The target is a DNA-binding transcriptional regulator of the ArsR family from Neorhizobium.

Target sequence, possibly one domain of the protein: MPTTIHSETFLAKAAELLSAMANHKRMLILNILSKEEVSVGSLAVMTELSQLALSQHLGKLKGASLVQTRRDAQTIFYRCDSVAVIQVLATLSCIFGKTQKTSEIVGTADRKLPSVITSSLLPA

Starting nanobody, numbered sequentially along the chain: QVQLVESGGGLVQAGGSLRLSCAASGFTVSSTATYWYRQAPGKEREWVAAIYATGNLTEYADSVKGRFTISRDNAKNTVYLQMNSLKPEDTAVYYCYVRLGSSYWGQGTQVTVSA

Predicted complex (target, then binder):
Amino acid sequence: MPTTIHSETFLAKAAELLSAMANHKRMLILNILSKEEVSVGSLAVMTELSQLALSQHLGKLKGASLVQTRRDAQTIFYRCDSVAVIQVLATLSCIFGKTQKTSEIVGTADRKLPSVITSSLLPA
Amino acid sequence: QVQLVESGGGLVQAGGSLRLSCAASGFTVSSTATYWYRQAPGKEREWVAAIYATGNLTEYADSVKGRFTISRDNAKNTVYLQMNSLKPEDTAVYYCYVRLGSSYWGQGTQVTVSA
């Protein structure tokens, strides 16, 4: 029979993952690093963070095993190979990005709106 | 299949210039970062330059900053490394590299800078 132990283990792991991701800048960092490997210096530019603030965020992500590093001389490159992170980002993009992308595409055509609008006039 | 093919290496005198090309297939060079690395005889492979998709940023190792320029041509799906003011210390095999879940390296092109 299935046991609640597996369910509790799942919930603990899920909570740890979500806790590490729950920050606007850490979400941005993970979104960038899931697509390309980036040096710390370039990542600071991309995220508009000070080196200190970026280092603190990267420390939290690395402590949660969500990012990996590779050193090349004095340059450190970060990447995210976590399937869990990639899947969560994809799901959140589906939830929130469709709204934003729909607004971008449909908002130029839009005017549309929801309440009285029926299924025959689906907002894009 | 992801493939990277470098070309443009050769022998050049110190102070000269070369342009390396990295022709990519199996992915679009504008969608992810592409890197140049080099390896001199008896030394470890070292990073030289990067061109990122995010922000269209370029970045260089200190040893080449101001002399080398990385760029890409999306129509040819090719990344370039323009190398100016070459020094004997730049002598190495130059590799292009991408990370698309896995790491992919080209076969390398030899650059030799004579004194």
């Amino acid at each position: 029979m299935p046991t609640t132990i597996h369910s509790e283990t799942f919930l603990a792991k899920a909570a740890e993952l979500l806790s590490a991701m729950a920050n606007h800048k850490r979400m941005l960092i993970l979104n960038i690093l899931s697509k390309e490997e980036v040096s710390v210096g370039s990542l600071a530019v991309m995220t508009e963070l000070s080196q200190l603030a970026l280092s603190q965020h990267l420390g939290k992500l690395k402590g949660a095993s969500l990012v990996q590093t590779r050193r090349d001389a004095q340059t450190i490159f970060y990447r995210c190979d976590s399937v869990a992170v990639i899947q969560v980002l994809a799901t959140l993009s589906c939830i929130f990005g469709k709204t934003q992308k729909t607004s971008e595409i449909v908002g130029t055509a839009d005017r549309k709106l929801p309440s009285v609008i029926t299924s025959s006039l689906l907002p894009a | 299949q992801v493939q990277l093919v470098e070309s443009g290496g050769g022998l050049v005198q110190a102070g000269g210039s070369l342009r390396l090309s990295c022709a990519a297939s199996g992915f679009t060079v504008s969608s992810t970062a592409t890197y140049w690395y080099r390896q001199a005889p008896g030394k470890e492979r070292e990073w030289v330059a990067a061109i990122y998709a995010t922000g269209n940023l370029t970045e260089y190792a200190d040893s080449v900053k101001g002399r080398f320029t990385i760029s890409r041509d999306n129509a040819k799906n090719t990344v370039y490394l323009q190398m100016n003011s070459l020094k004997p210390e730049d002598t190495a095999v130059y590799y292009c590299y991408v990370r698309l879940g896995s790491s992919y390296w080209g076969q390398g092109t030899q650059v030799t800078v004579s004194a």

All structures and binding effects described here are computed predictions, not measurements.

Round 1 makes the nanobody change p.Tyr52Ser, and predicted affinity falls sharply. In CDR2, Tyr52 lies against target Glu36, Val38, Ser42 and Met46 and hydrogen-bonds to the backbone of target Ser39. The variant has no reliable docked structure, probably because serine is too short to fill that space. The starting design remains the running best.

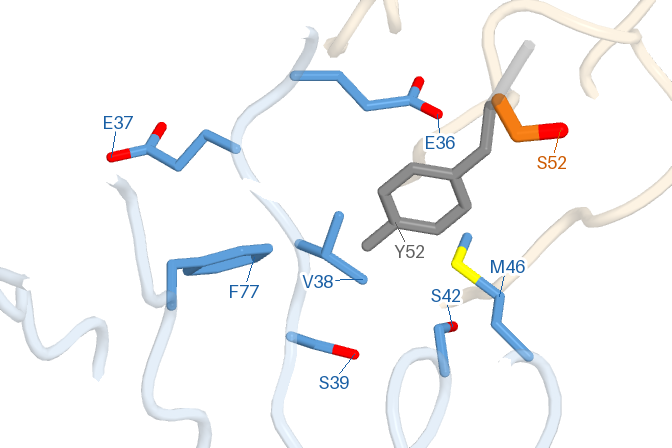
p.Tyr52Ser near target Glu36, Val38, Ser39, Ser42 and Met46, with the variant laid onto the earlier pose (old side chain gray, new orange, target residues blue). Throughout, dashed lines are the polar contacts of just the one model drawn; only those that persist from model to model count as bonds in the text.

Round 2 combines p.Leu57Arg/p.Gly101Asn, which outperforms the starting design in silico. In CDR2, Leu57 rests on target Ser42, Val45 and Met46. Arginine still covers the first two and adds a hydrogen bond to Ser42, pairing a greasy stem with a polar tip. Binder position 101, in CDR3, makes no lasting contact either way. Neither change is tested alone, and both enter the running best.

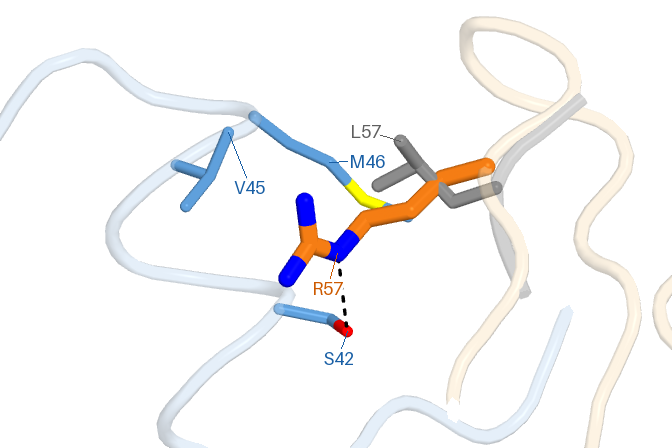
p.Leu57Arg beside target Ser42, Val45 and Met46.

Round 3 tries p.Tyr35Trp/p.Tyr97Asn, and computed binding goes down. Tryptophan in CDR1 still touches target Glu37 but loses the tyrosine's hydrogen bond to its backbone and the contact with target Phe77. In CDR3, Tyr97 only grazes target Glu37 and Arg70, and asparagine makes no stable contact. Binder Trp47 also loses its backbone hydrogen bond to target Asp72. Either change could be responsible, and both are dropped.

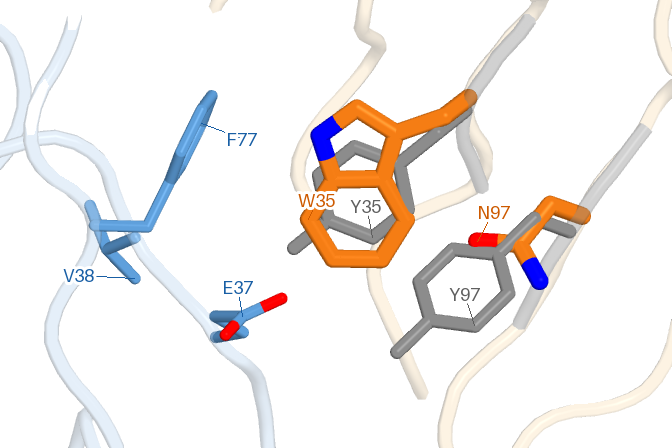
p.Tyr35Trp/p.Tyr97Asn with target Glu37, Val38 and Phe77.

With p.Arg57Pro/p.Asn101Gly in round 4, the nanobody is predicted to bind far more weakly. No dependable pose emerges. Proline cannot offer arginine's hydrogen bond to target Ser42, while position 101 merely returns to its original glycine, so suspicion falls on the proline. The pair is discarded.

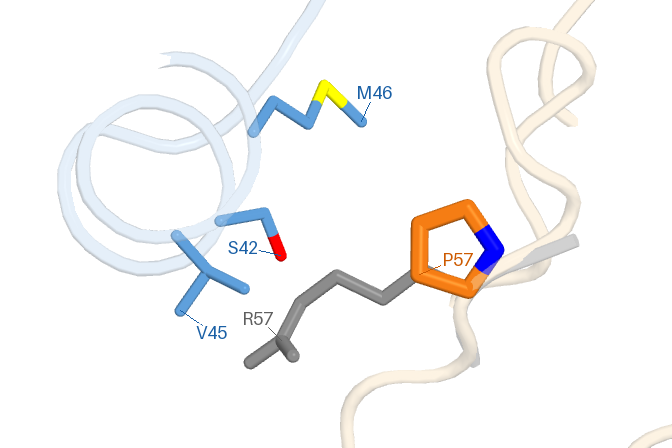
p.Arg57Pro next to target Ser42, Val45 and Met46.

Round 5 tests p.Arg57Pro alone, and it underperforms badly in silico. Placement is again uncertain, so proline is enough to do the damage. It probably lacks the reach to cover target Ser42 and Val45, and its ring may distort the CDR2 backbone. Arg57 stays.

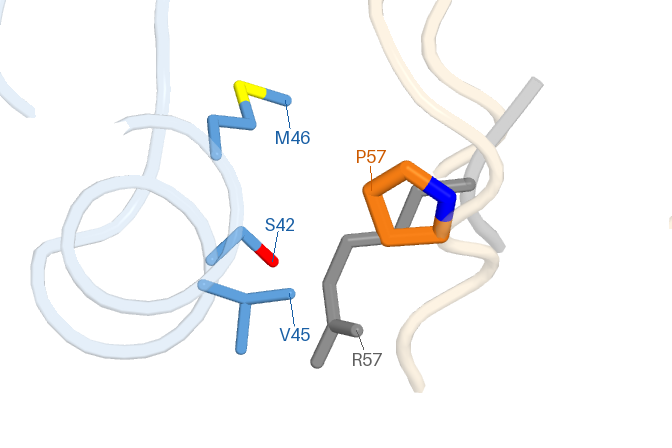
p.Arg57Pro shown with target Ser42, Val45 and Met46.

In round 6, p.Gly55Leu is expected to help. The CDR2 glycine has no persistent target contact, whereas leucine settles against target Met46. Burying two hydrophobic side chains together plausibly explains the gain, and Leu55 joins the running best.

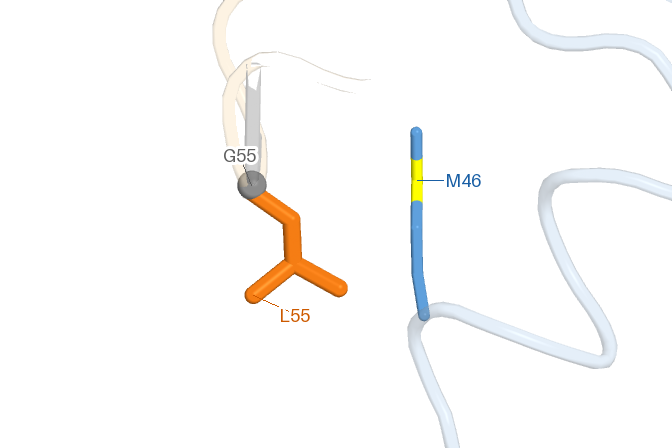
p.Gly55Leu beside target Met46.

Round 7 brings p.Ala33Gly, and predicted affinity rises. This CDR1 position keeps its backbone hydrogen bond to target Glu36 and gives up the methyl group's contact with that residue. The contacts alone do not explain the gain, though glycine may let the backbone sit more comfortably. Gly33 is carried forward.

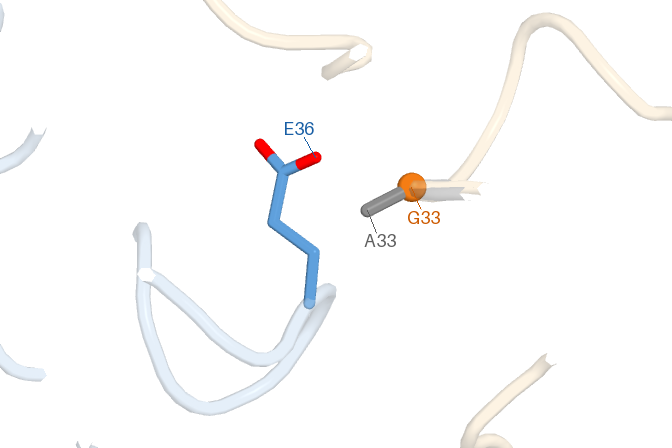
p.Ala33Gly at target Glu36, with the old binder laid onto the new pose.

Round 8 pairs p.Ala53His/p.Arg57Leu, leaving computed binding about level. Histidine in CDR2 keeps alanine's backbone hydrogen bond to target Glu36. Leucine covers target Ser42, Val45 and Met46, as arginine now does, but cannot hydrogen-bond to Ser42. That bond looks dispensable, unless the histidine offsets its loss. The running best is unchanged.

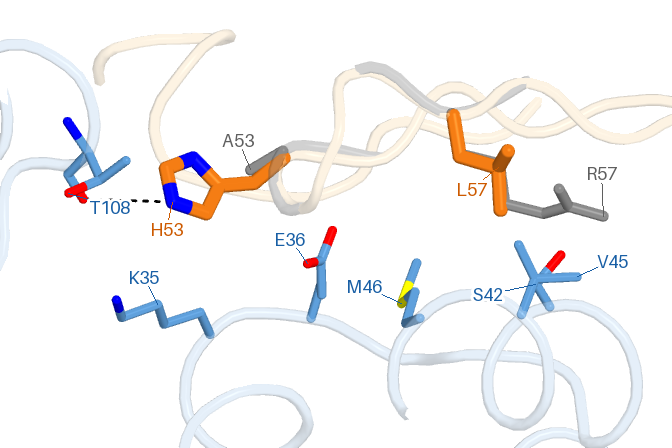
p.Ala53His/p.Arg57Leu near target Lys35, Glu36, Ser42, Val45 and Met46, with the old binder laid onto the new pose.

In round 9, p.Ala53Leu makes little difference to predicted affinity. Leucine retains the backbone hydrogen bond to target Glu36 and adds contact with target Lys35, but binder Gly33 loses its own bond to Glu36. The gain and loss may cancel, and Ala53 stays.

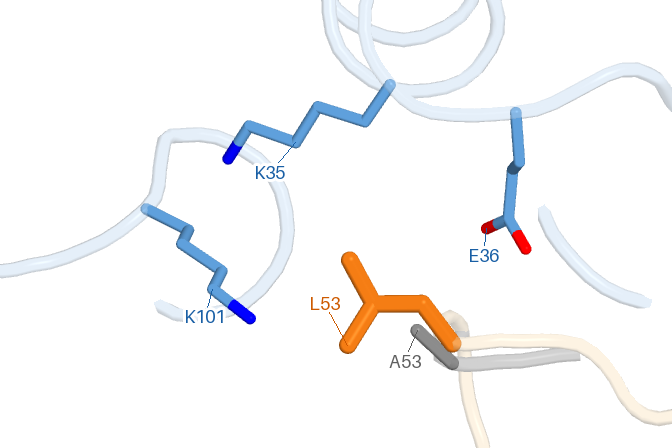
p.Ala53Leu with target Lys35, Glu36 and Lys101.

Round 10 introduces p.Gly33Ser, which is expected to hurt considerably. A side-chain hydrogen bond to target Glu36 replaces the backbone one. Binder Thr32 loses its bond to the backbone of target Lys35, and binder Tyr52 comes away from Glu36. In this setting the hydroxyl seems to disturb more than it adds, so Gly33 is retained.

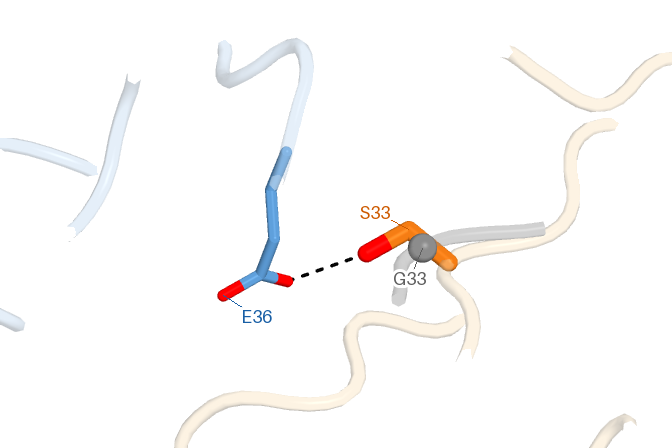
p.Gly33Ser beside target Glu36.

For p.Tyr52Leu in round 11, computed binding goes down steeply. Leucine still touches target Glu36, Val38 and Met46, but loses the contact with Ser42 and the hydrogen bond to the Ser39 backbone. The nanobody shifts, and its Leu55 leaves target Met46. Hydrophobic bulk alone apparently cannot replace tyrosine, and the change is rejected.

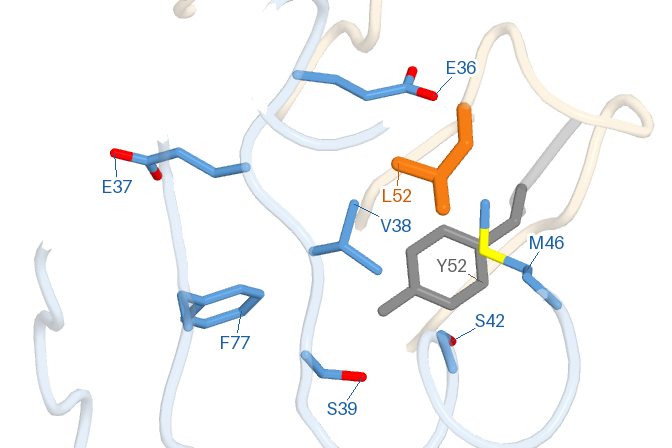
p.Tyr52Leu among target Glu36, Val38, Ser39, Ser42 and Met46.

Round 12 tests p.Thr54Tyr, which performs about as well as the running best in silico. In CDR2, Thr54 touches target Ile32 and Met46 and hydrogen-bonds to target Glu36 through both backbone and side chain. Tyrosine keeps all but the side-chain bond and also reaches target Leu28. However, the pose moves and binder Leu55 loses Met46, perhaps offsetting the extra contact. Thr54 stays.

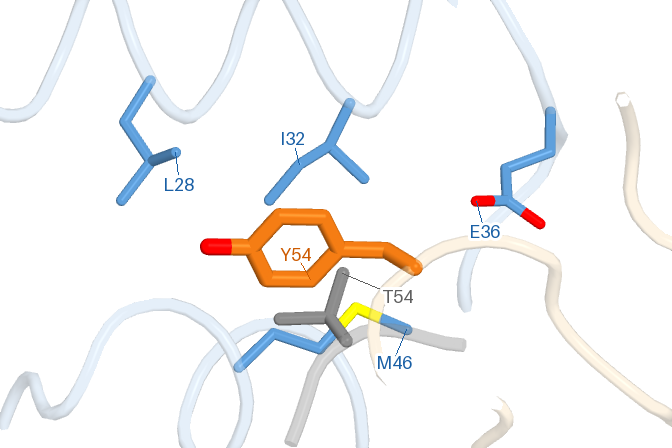
p.Thr54Tyr with target Leu28, Ile32, Glu36 and Met46.

Round 13 tries p.Tyr52Asp, and predicted affinity falls a long way. The complex cannot be modelled with confidence. Aspartate lacks the ring that spans target Val38 and Met46, and it would put a negative charge near target Glu36. It is not kept.

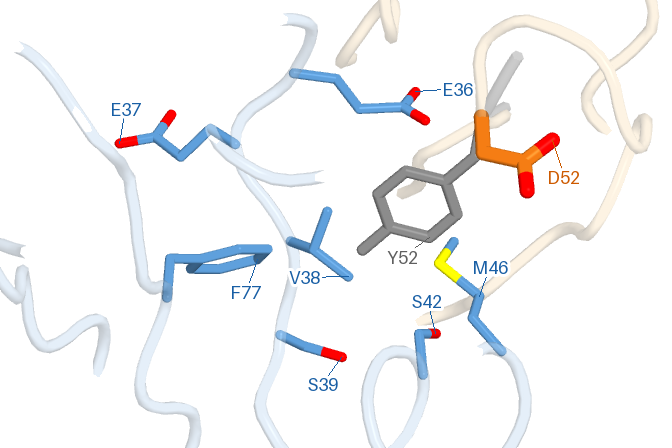
p.Tyr52Asp near target Glu36, Val38, Ser39 and Met46, with the variant laid onto the earlier pose.

In round 14, p.Tyr52Ile is predicted to bind much more weakly. No trustworthy binding arrangement is found. Like leucine, isoleucine is hydrophobic but has neither tyrosine's length nor a hydroxyl for the backbone of target Ser39, which likely explains the loss. Tyr52 remains.

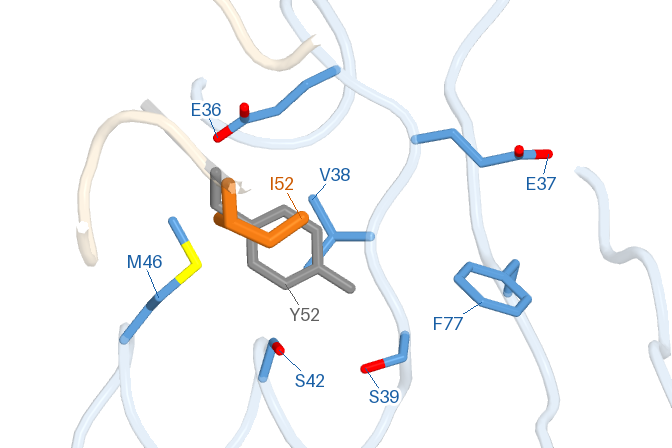
p.Tyr52Ile among target Glu36, Val38, Ser39, Ser42 and Met46.

Round 15 combines p.Ala53Asn/p.Thr54Leu and underperforms by a wide margin in silico. Both positions keep their backbone bonds to target Glu36, but Leu54 loses threonine's side-chain bond and lies on target Lys35 and Glu36 instead of Ile32 and Met46. As the pose shifts, binder Gly33 loses its bond to Glu36, and binder Tyr52 separates from Glu36 and Met46. The loop seems displaced, though neither change can be singled out. Both are dropped.

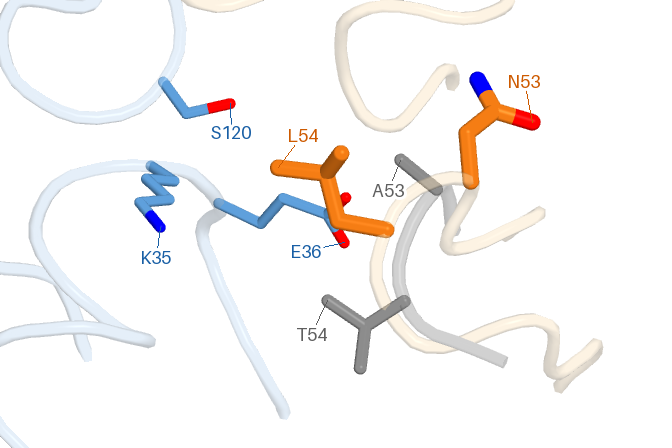
p.Ala53Asn/p.Thr54Leu near target Lys35 and Glu36, with the old binder laid onto the new pose.

With p.Gly33Ser/p.Tyr35Met in round 16, predicted affinity holds roughly steady. This time serine keeps the backbone bond to target Glu36 and also bonds to the backbone of target Glu37, which Tyr35 did before. Methionine lies against target Glu37 and Phe77. Binder Tyr37 gains a hydrogen bond and packing with target Asp72, and binder Tyr97 meets target Arg70, while binder Trp47 lets go of target Asp72 and Thr75. Since serine alone is strongly unfavorable, methionine appears to compensate, perhaps by making room. The pair is not adopted.

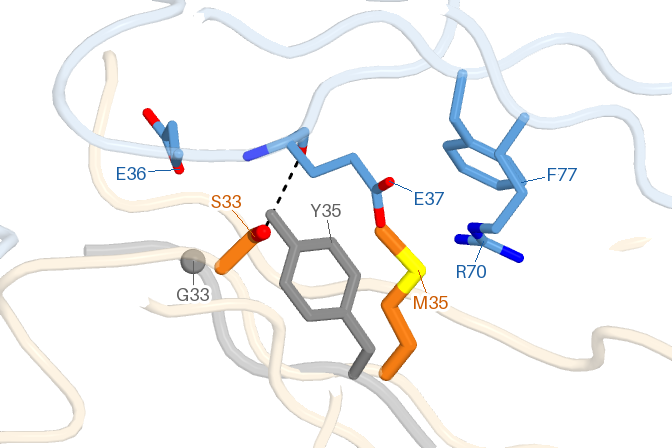
p.Gly33Ser/p.Tyr35Met with target Glu36, Glu37, Arg70 and Phe77.

Round 17 makes p.Tyr52Gln/p.Thr54Ile, and computed binding goes down drastically. The variant has no convincing pose. Glutamine removes the ring against target Val38 and Met46, and isoleucine removes the hydroxyl that bonds to target Glu36. Earlier rounds suggest that losing Tyr52 could suffice, but the two effects are not separated. Neither change is kept.

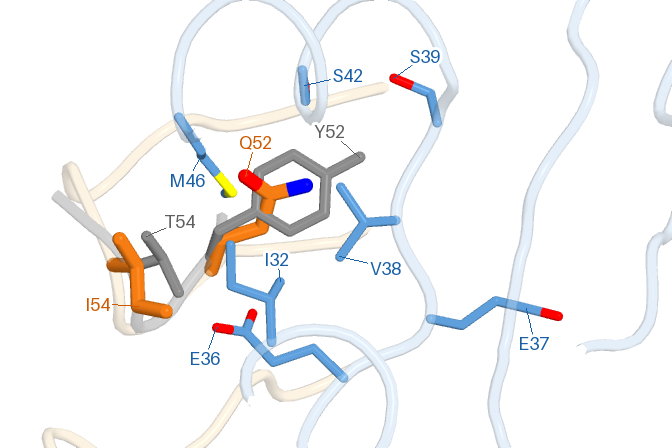
p.Tyr52Gln/p.Thr54Ile near target Ile32, Glu36, Val38, Ser39 and Met46.

The overall best is the round 7 design, carrying p.Ala33Gly/p.Gly55Leu/p.Leu57Arg/p.Gly101Asn. It has a confidently modelled interface and is predicted to bind far more tightly than the starting nanobody.

Final sequence: QVQLVESGGGLVQAGGSLRLSCAASGFTVSSTGTYWYRQAPGKEREWVAAIYATLNRTEYADSVKGRFTISRDNAKNTVYLQMNSLKPEDTAVYYCYVRLNSSYWGQGTQVTVSA

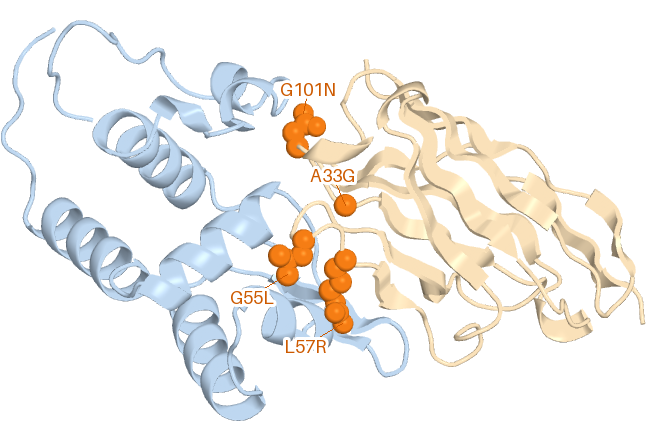
The whole final complex, with the target pale blue, the binder pale orange and side chains that differ from the start as orange spheres.

The predictions favor a binder that hydrogen-bonds along the target's Lys35 to Ser39 stretch and covers the neighboring helical surface at Ile32, Ser42, Val45 and Met46. Binder Tyr52 is the clearest requirement, with a ring to pack and a hydroxyl to bond. Around it, the models favor glycine at 33, leucine at 55 against target Met46, and arginine or leucine at 57. Position 53 binds through its backbone and accepts alanine, leucine and apparently histidine. Position 54 takes threonine or tyrosine, both of which reach target Ile32 and Met46.

Further support comes from binder Thr32, Tyr35 and Tyr97 along target Lys35 and Glu37, and from binder Glu59 bonding to target Ser39 and Ser42. Framework Tyr37 and Trp47 engage the target strands at Arg70, Asp72, Thr75 and Phe77. Binder Arg99 forms a salt bridge with target Asp81, despite the like charge of target Arg79 nearby.

The predictions argue against smaller or non-aromatic residues at 52, proline at 57, serine at 33 while Tyr35 remains, and the pairs p.Tyr35Trp/p.Tyr97Asn and p.Ala53Asn/p.Thr54Leu. They favor added contact that leaves the existing hydrogen bonds around target Glu36 intact.